Designing a minibinder against TsaE, edit by edit

The target is the tRNA threonylcarbamoyladenosine biosynthesis protein TsaE from a Chloroflexota bacterium.

Target sequence: MTATWEATTDSPEETQSVAKALGSACTGGELFLLTGDLGSGKTCFVQGLARGLDVDEYVHSPTFVMVAQYHQGRLPLFHVDLYRVESEGEAVELGLDEYIGGAGVCAVEWADNAPAVFPPAHLEVRLTDLGGDRRRIVLRANDRRHAALVAALRAAPAPGKR

Starting minibinder sequence: MSRRAGGGLTPEQEEILEPLDEEKRELFKVNRRIQRAYRVASKAKKKGKVSSEVVREVRELAEIVNAKIVIVVDAKKEVRQ

This is the structural model for those sequences.
């Protein structure tokens, strides 16, 4: 079961609105793998995801905190940043196995630093900086759970502009 | 002679990097234990068993450990240059 979705956003608020719709559709056990260069909007996306999970605590960039946990919303949110991870072994030592597949939602920035540690079932989120406040978001799901998130996004009221 | 510059590490670089690699691994282990404690404390707070202050203090410990990890990673990068 495969689903894809792509859009251009014109502001951080629009990027967060896309992610918020995805977060609102989460039921637990979802894995978001975020890729994109520095400044591409990965943390902004996770901030939107957190809003969809009703997390009312500010979501900081986790670059200086490799794992952040938020338990205040309707599902636990595990926000992981692999920027400083140099091997699959180090990713395992962070305890990724404890955050994936459970009752919460796991969002991983710089996921391509340790690609072999992730299960096939995930939502791939590719973010590209188009200049200014414009970003391209590409979503790819390869399983039923994550394809349902894409379907919910398509059914949501329009996130705004083109 | 062993490895040369250009693709591999010199013996001098390897000697400096080894203890830094070990320190990074130990800090990751400590961080993992603190993260588990944070999860337990967060659940206990939801049940009214511990205060917000206990949860905040555990988060602050994770931040301190992570700051040390950053220092070690940066040192390793300088040695490899």
């Amino acid at each position: 079961m495969t689903a894809t979705w792509e859009a251009t956003t014109d502001s951080p608020e629009e990027t967060q609105s896309v992610a918020k719709a995805l977060g609102s559709a989460c039921t637990g056990g979802e894995l978001f793998l975020l890729t994109g260069d520095l400044g591409s909007g990965k943390t902004c996306f996770v901030q939107g995801l957190a809003r969809g999970l009703d997390v009312d605590e500010y979501v900081h960039s986790p670059t200086f905190v490799m794992v952040a946990q938020y338990h205040q919303g309707r599902l636990p949110l595990f926000h992981v940043d692999l920027y400083r991870v140099e091997s699959e072994g180090e990713a395992v030592e962070l305890g990724l196995d404890e955050y994936i597949g459970g009752a919460g939602v796991c969002a991983v920035e710089w996921a391509d630093n340790a690609p072999a540690v992730f299960p096939p079932a995930h939502l791939e989120v590719r973010l590209t900086d188009l200049g200014g406040d414009r970003r391209r978001i590409v979503l790819r799901a390869n399983d039923r759970r994550h394809a349902a998130l894409v379907a919910a996004l398509r059914a949501a009221p329009a996130p705004g502009k083109r | 002679m062993s490895r040369r510059a250009g693709g591999g590490l010199t013996p001098e670089q390897e000697e400096i990097l080894e203890p830094l690699d070990e320190e990074k691994r130990e800090l990751f282990k400590v961080n993992r234990r603190i993260q588990r404690a944070y999860r337990v404390a967060s659940k206990a707070k939801k049940k009214g068993k511990v205060s917000s202050e206990v949860v905040r203090e555990v988060r602050e410990l994770a931040e301190i450990v992570n700051a040390k990890i950053v220092i070690v990673v940066d040192a390793k990068k300088e040695v490899r240059q």

Every structure, contact and binding outcome below is a computational prediction; no experimental measurements were used.

1. The first design makes four edits to the starting binder: Phe28Ala and Lys29Glu in helix 1, Arg59Ile and Glu63Asp in helix 2. Predicted binding to the target under these edits is severely impaired, and the starting design remains the current lead. In that lead, Phe28 packs against target residues Met66, Glu90, Glu93 and Leu94, while Arg59 forms a salt bridge with target Glu57. Lys29 and Glu63 make only marginal contact. The model gives no reliable placement for the edited binder, so its new contacts cannot be read. Losing the large Phe28 side chain may contribute, but the four edits cannot be separated.

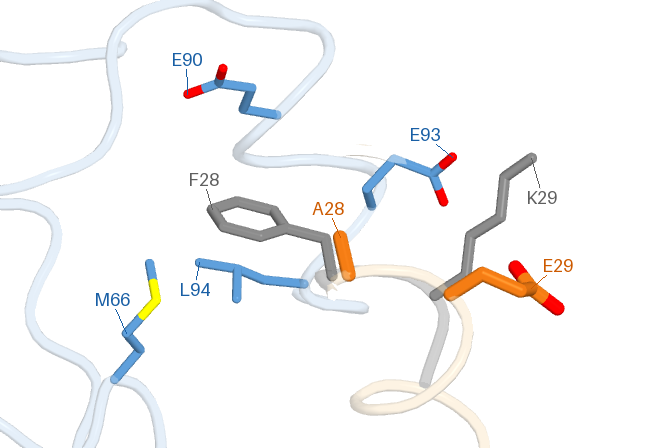
Phe28Ala and Lys29Glu laid onto the earlier design's pose, with the old side chains in gray, the new ones in orange and target residues Met66, Glu90, Glu93 and Leu94 in blue. Dashes in these pictures mark polar contacts in a single prediction; the text counts only contacts that most of the models share.

2. The next design carries a single edit, Tyr38Glu, in helix 1. Predicted binding after Tyr38Glu is stronger, so this design becomes the current lead. Tyr38 packs on target Gln69 and His71; Glu38 keeps the Gln69 contact and gives up His71. Elsewhere, the binder's Arg59 gains a hydrogen bond to the backbone of target Gln69, while Asn66 no longer packs on target Met66. The new Arg59 bond may help, but Glu38 itself makes no new contact, so the contacts explain the gain only in part.

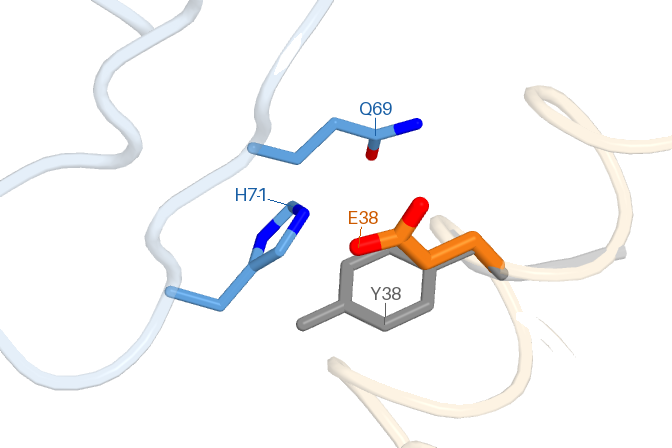
Tyr38Glu, shown with target residues Gln69 and His71.

3. Glu63Gln, in helix 2, is tried on the current lead. Mutant Glu63Gln; the target binding is predicted to be preserved, at about the same level, and the edit is not carried forward. Glu63 only grazes target Val65, and Gln63 does the same. The edit removes a negative charge while keeping a polar side chain of similar size. Since neither version has a charged partner on the target, it is reasonable to infer that the charge matters little here.

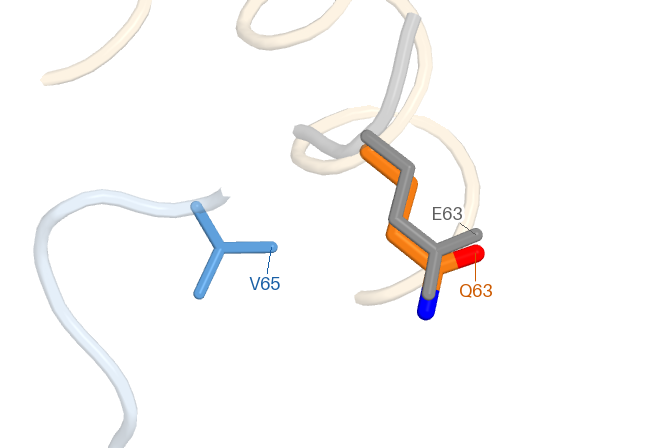
Glu63Gln, shown with target residue Val65.

4. Lys24Tyr changes a residue in helix 1. Under Lys24Tyr, predicted affinity for the target goes down by a large margin, and the current lead stays as it was. Lys24 does several jobs at once: its side chain hydrogen-bonds to the backbone of target Arg84, forms salt bridges with target Glu86 and Glu90, and packs on Glu90. The model finds no dependable pose for the Tyr24 version. A likely reason is charge: tyrosine is normally neutral and cannot replace lysine's salt bridges to two acidic residues.

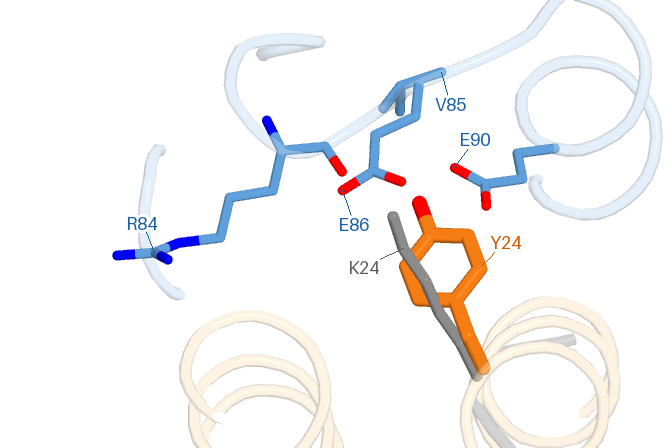
Lys24Tyr laid onto the earlier design's pose, shown with target residues Arg84, Val85, Glu86 and Glu90.

5. This design combines Asn31Met and Gln35Asn in helix 1 with Asn66Gly in helix 2. Predicted binding to the target under these edits is improved, and all three are carried into the new current lead. Asn31 makes only slight contact, whereas Met31 packs on target Val65 and Leu94. Gln35 uses both its side chain and its backbone on target Val67 and Gln69; Asn35 keeps just the backbone hydrogen bond to Gln69. Asn66 packs on target Phe64 and Val65 and hydrogen-bonds to the Val65 backbone, while Gly66 merely grazes Phe64. Nearby, the binder's Ala62 and Glu63 now pack on Val65. Met31's apolar contacts are a plausible source of the gain, but no variant isolates it.

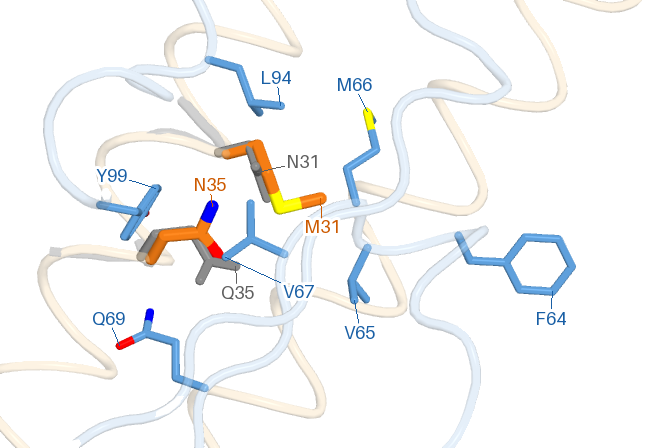
Asn31Met and Gln35Asn, shown with target residues Phe64, Val65, Met66, Val67, Gln69, Leu94 and Tyr99.

6. Asn35Ala returns to the middle of helix 1, this time alone. Predicted binding after Asn35Ala is far weaker, and Asn35 stays in the current lead. The only contact listed for Asn35 is a hydrogen bond from its backbone to target Gln69, which an alanine could in principle also make. No trustworthy pose emerges for the Ala35 version. The contacts therefore do not explain the size of the drop; they show only that the prediction is sensitive to losing this polar side chain.

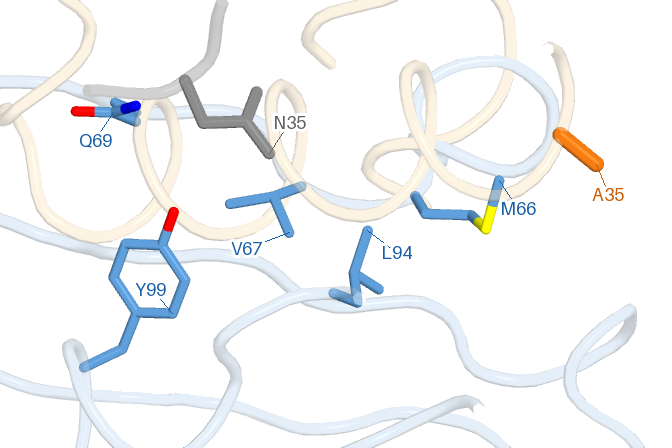
Asn35Ala laid onto the earlier design's pose, shown with target residues Met66, Val67, Gln69, Leu94 and Tyr99.

7. Lys24Leu tests an apolar side chain at position 24 of helix 1. Mutant Lys24Leu; the target binding is predicted to be greatly diminished, and the current lead is unchanged. Here the new contacts can be read. Leu24 still packs on target Glu90, but the hydrogen bond to the Arg84 backbone and the salt bridges with Glu86 and Glu90 are gone. With packing kept and the polar links lost, the likely explanation is that this acidic patch needs a positive charge facing it.

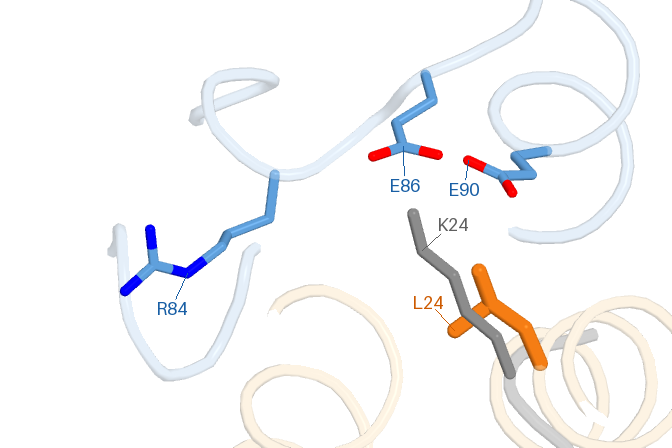
Lys24Leu, shown with target residues Arg84, Glu86 and Glu90.

8. Four edits fall along helix 1: Arg32Gln, Arg36Ser, Glu38Ala and Arg39Phe. Under these edits, predicted affinity for the target goes down sharply, and none is kept. In the current lead, Arg32, Arg36 and Arg39 all form salt bridges with target Glu98. Arg32 also hydrogen-bonds to the Val92 backbone and packs on Leu94 and Gly95, Arg39 packs on His71 and Phe78, and Glu38 packs on Gln69. The edited binder has no reliable modelled pose. Removing three positive charges opposite Glu98 is a plausible cause, though the edits cannot be judged one by one.

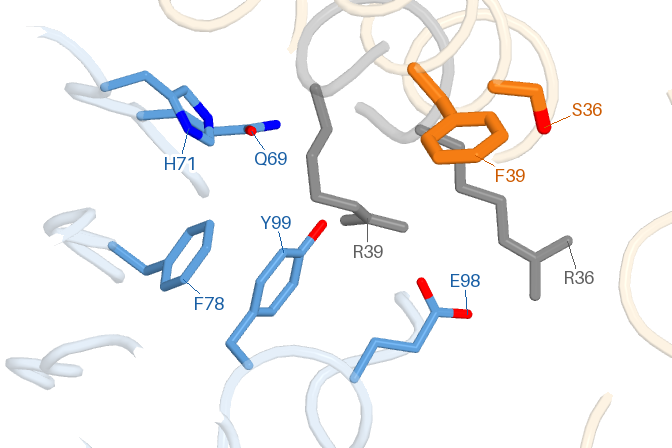
Arg36Ser and Arg39Phe laid onto the earlier design's pose, shown with target residues Gln69, His71, Phe78, Glu98 and Tyr99.

9. Val73Glu places an acidic residue in helix 2. Predicted binding to the target under Val73Glu is severely impaired, and Val73 is retained in the current lead. Val73 makes only slight contact with target Arg84. Glu73 does more on paper: it packs on Arg84 and forms a salt bridge with it. However, it also lies close to target Glu86, which carries the same negative charge. Repulsion there may outweigh the new salt bridge, a reminder that an added contact need not mean a better predicted binder.

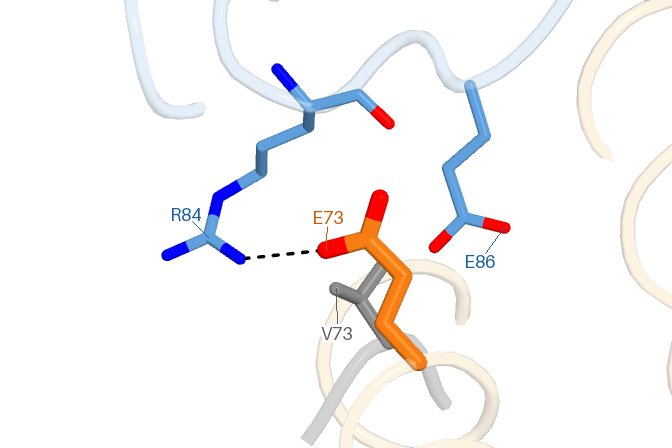
Val73Glu, shown with target residues Arg84 and Glu86.

10. Phe28Asn revisits position 28 of helix 1 as a single edit. Predicted binding after Phe28Asn is far weaker, and the current lead keeps Phe28. In this lead, Phe28 packs on target Met66, Val85, Glu90 and Glu93. Asn28 instead hydrogen-bonds to Glu90 and Glu93 and packs on Leu94, losing Met66 and Val85. The binder's Val73 gains packing on Arg84, while Lys29 loses its packing on Glu93. The likely reason is that a small polar side chain cannot replace the apolar contact Phe28 makes with Met66 and Val85.

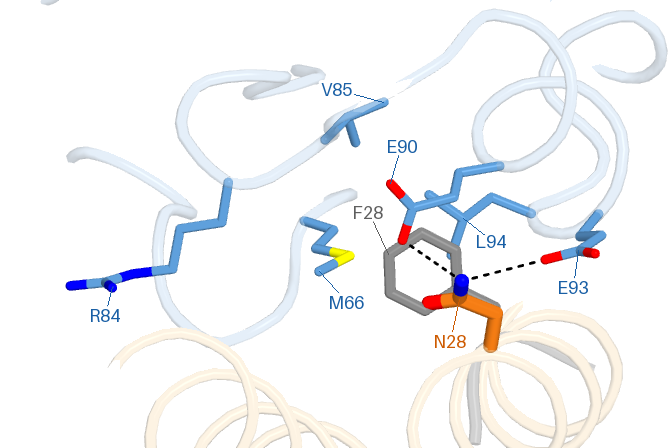
Phe28Asn, shown with target residues Met66, Arg84, Val85, Glu90, Glu93 and Leu94.

11. The edits here are Lys24His and Arg25Tyr in helix 1, with Arg59Asp and Ala62Asn in helix 2. Mutant with all four; the target binding is predicted to be greatly diminished, and the current lead stands. Lys24 holds its links to target Arg84, Glu86 and Glu90, and Arg25 just grazes Glu93. Arg59 forms a salt bridge with target Glu57 and hydrogen-bonds to the Gln69 backbone, while Ala62 packs on Val65. The variant gets no dependable pose. Arg59Asp puts a negative charge where a positive one faced Glu57, which could hurt, but the effects are not separable.

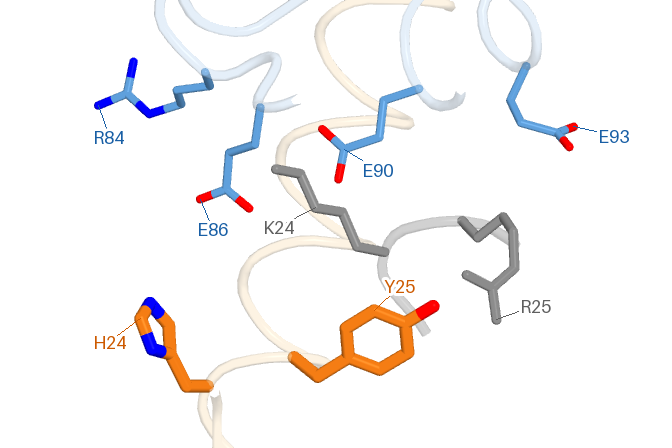
Lys24His and Arg25Tyr laid onto the earlier design's pose, shown with target residues Arg84, Glu86, Glu90 and Glu93.

12. All four edits of this design lie in helix 1: Lys24Gln, Lys29Ile, Arg36Gln and Lys46Val. Under these edits, predicted affinity for the target goes down by a large margin, and the current lead is untouched. Before the change, Lys24 bridges target Glu86 and Glu90, Lys29 packs on Glu93, Arg36 pairs with Glu98, and Lys46 hydrogen-bonds to the His71 backbone. No reliable pose is modelled afterward. Every edit removes a positive charge from a binder facing many acidic residues, which probably contributes, though no single edit can be blamed.

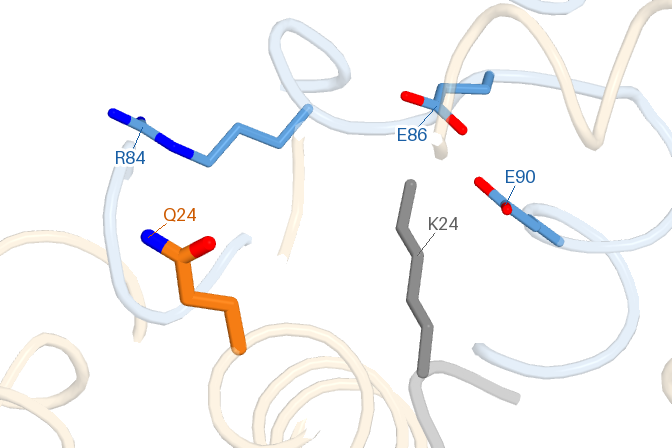
Lys24Gln laid onto the earlier design's pose, shown with target residues Arg84, Glu86 and Glu90.

13. This design joins Lys24Arg, Phe28Tyr and Arg39Gln in helix 1 with Val70Glu in helix 2. Predicted binding to the target under these edits is severely impaired, and none enters the current lead. Arg24 retains a salt bridge with target Glu90 and adds one with Glu93, but loses Glu86 and the Arg84 backbone. Tyr28 still packs on Met66, Glu90 and Glu93. Gln39 loses the salt bridge with Glu98, while Glu70 gains one with Arg84. The binder's Asp21 now sits near Glu90, like charge facing like, and Lys29, Met31 and Ala62 each lose a packing contact. The lost charge pairings may matter most, but the edits remain entangled.

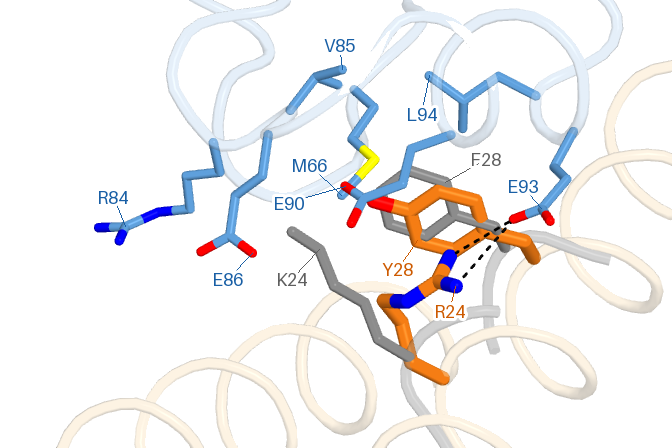
Lys24Arg and Phe28Tyr, shown with target residues Met66, Arg84, Val85, Glu86, Glu90, Glu93 and Leu94.

14. Lys24Leu, Phe28Leu and Glu38Lys in helix 1 are combined with Arg59Tyr in helix 2. Predicted binding after these edits is far weaker, and the current lead holds. Leu24 again keeps only its packing on target Glu90. Leu28 packs on Glu90, Glu93 and Leu94 but not Met66. Lys38 gains hydrogen bonds to the backbones of Val65 and Val67, and Tyr59 packs on Val65 and Ala68, though it loses the salt bridge with Glu57. Arg39 also loses its salt bridge with Glu98. Lys24Leu alone was already strongly unfavorable, so it probably contributes; the other three edits cannot be judged from this design.

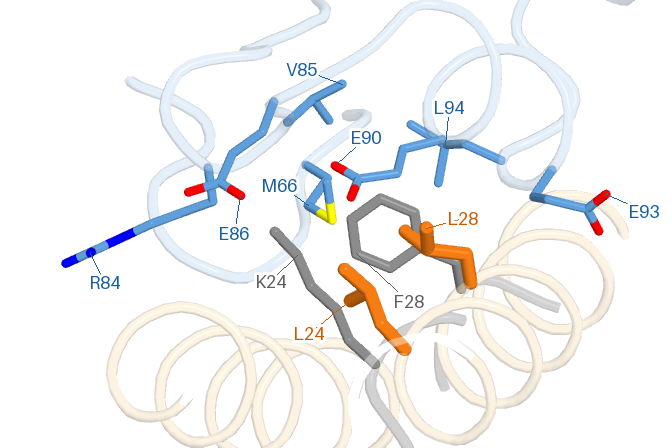
Lys24Leu and Phe28Leu, shown with target residues Met66, Arg84, Val85, Glu86, Glu90, Glu93 and Leu94.

15. Arg25Lys, Phe28Leu, Lys29Arg and Ser42His are all in helix 1. Mutant with these four; the target binding is predicted to be enhanced, and the design becomes the current lead. Lys25, like Arg25, only grazes target Glu93. Leu28 packs on Met66, Glu90, Glu93 and Leu94, giving up Val85. Arg29 keeps the packing on Glu93 and adds a salt bridge with it, while His42 packs on His71 as Ser42 did. The new charge pairing at Arg29 is a reasonable candidate for the gain, but the edits were never tested apart.

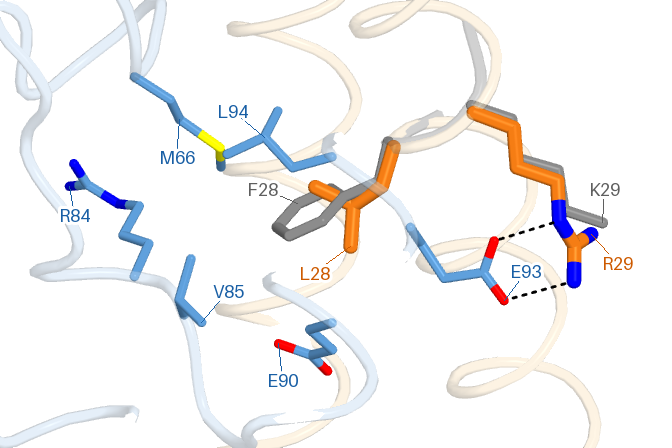
Phe28Leu and Lys29Arg, shown with target residues Met66, Arg84, Val85, Glu90, Glu93 and Leu94.

16. Leu28Tyr changes position 28 of helix 1 on its own. Under Leu28Tyr, predicted affinity for the target goes down, plainly though not drastically, and Leu28 is kept. Tyr28 packs on target Met66, Val85, Glu90 and Glu93, trading Leu94 for Val85, and the binder's Asn35 gains packing on Val67. The count of neighbors hardly suffers, so the contacts do not settle the matter. One possible reason is that tyrosine brings a polar hydroxyl group into a spot that leucine fills with a purely apolar side chain.

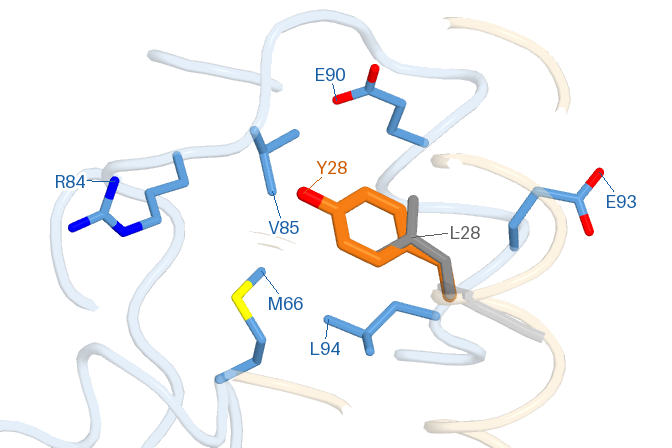
Leu28Tyr, shown with target residues Met66, Arg84, Val85, Glu90, Glu93 and Leu94.

The best design overall is the one from paragraph 15, predicted to bind far better than the starting binder. It carries Arg25Lys, Phe28Leu, Lys29Arg, Asn31Met, Gln35Asn, Tyr38Glu, Ser42His and Asn66Gly.

Final minibinder sequence: MSRRAGGGLTPEQEEILEPLDEEKKELLRVMRRINRAERVAHKAKKKGKVSSEVVREVRELAEIVGAKIVIVVDAKKEVRQ

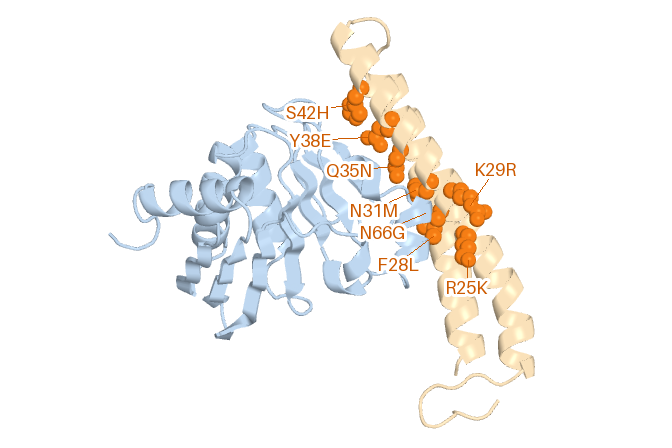
The whole final complex, with the target in pale blue, the binder in pale orange and the side chains that differ from the start as orange spheres.

What this target wants from a binder, as far as the predictions go, is positive charge set around a small apolar core. Position 24 is the clearest case. They favor lysine there, facing target Glu86, Glu90 and the Arg84 backbone; tyrosine and leucine each fail alone, and histidine, glutamine and arginine appear only in combinations that fail. Arginines at 32, 36 and 39 face Glu98 and are best kept, although their losses were only tested in groups. Arginine at 29 looks promising opposite Glu93, again without an isolated test.

Position 28 calls for a sizeable apolar side chain near Met66. Leucine is favored over tyrosine in a direct comparison, and asparagine does badly in place of phenylalanine; whether leucine itself beats phenylalanine is not isolated. Methionine at 31 fits the neighboring Val65 and Leu94, with the same caution. Position 35 favors asparagine over alanine, for reasons the contacts leave open, and position 38 favors glutamate over tyrosine.

On helix 2, Val73 should not become glutamate, and Val70 is best left apolar, though its change to glutamate was tested only alongside others. Position 63 tolerates either glutamate or glutamine. Above all, the predictions advise against removing positive charge opposite the target's glutamates, or placing negative charge beside them, even when the new side chain appears to gain a contact.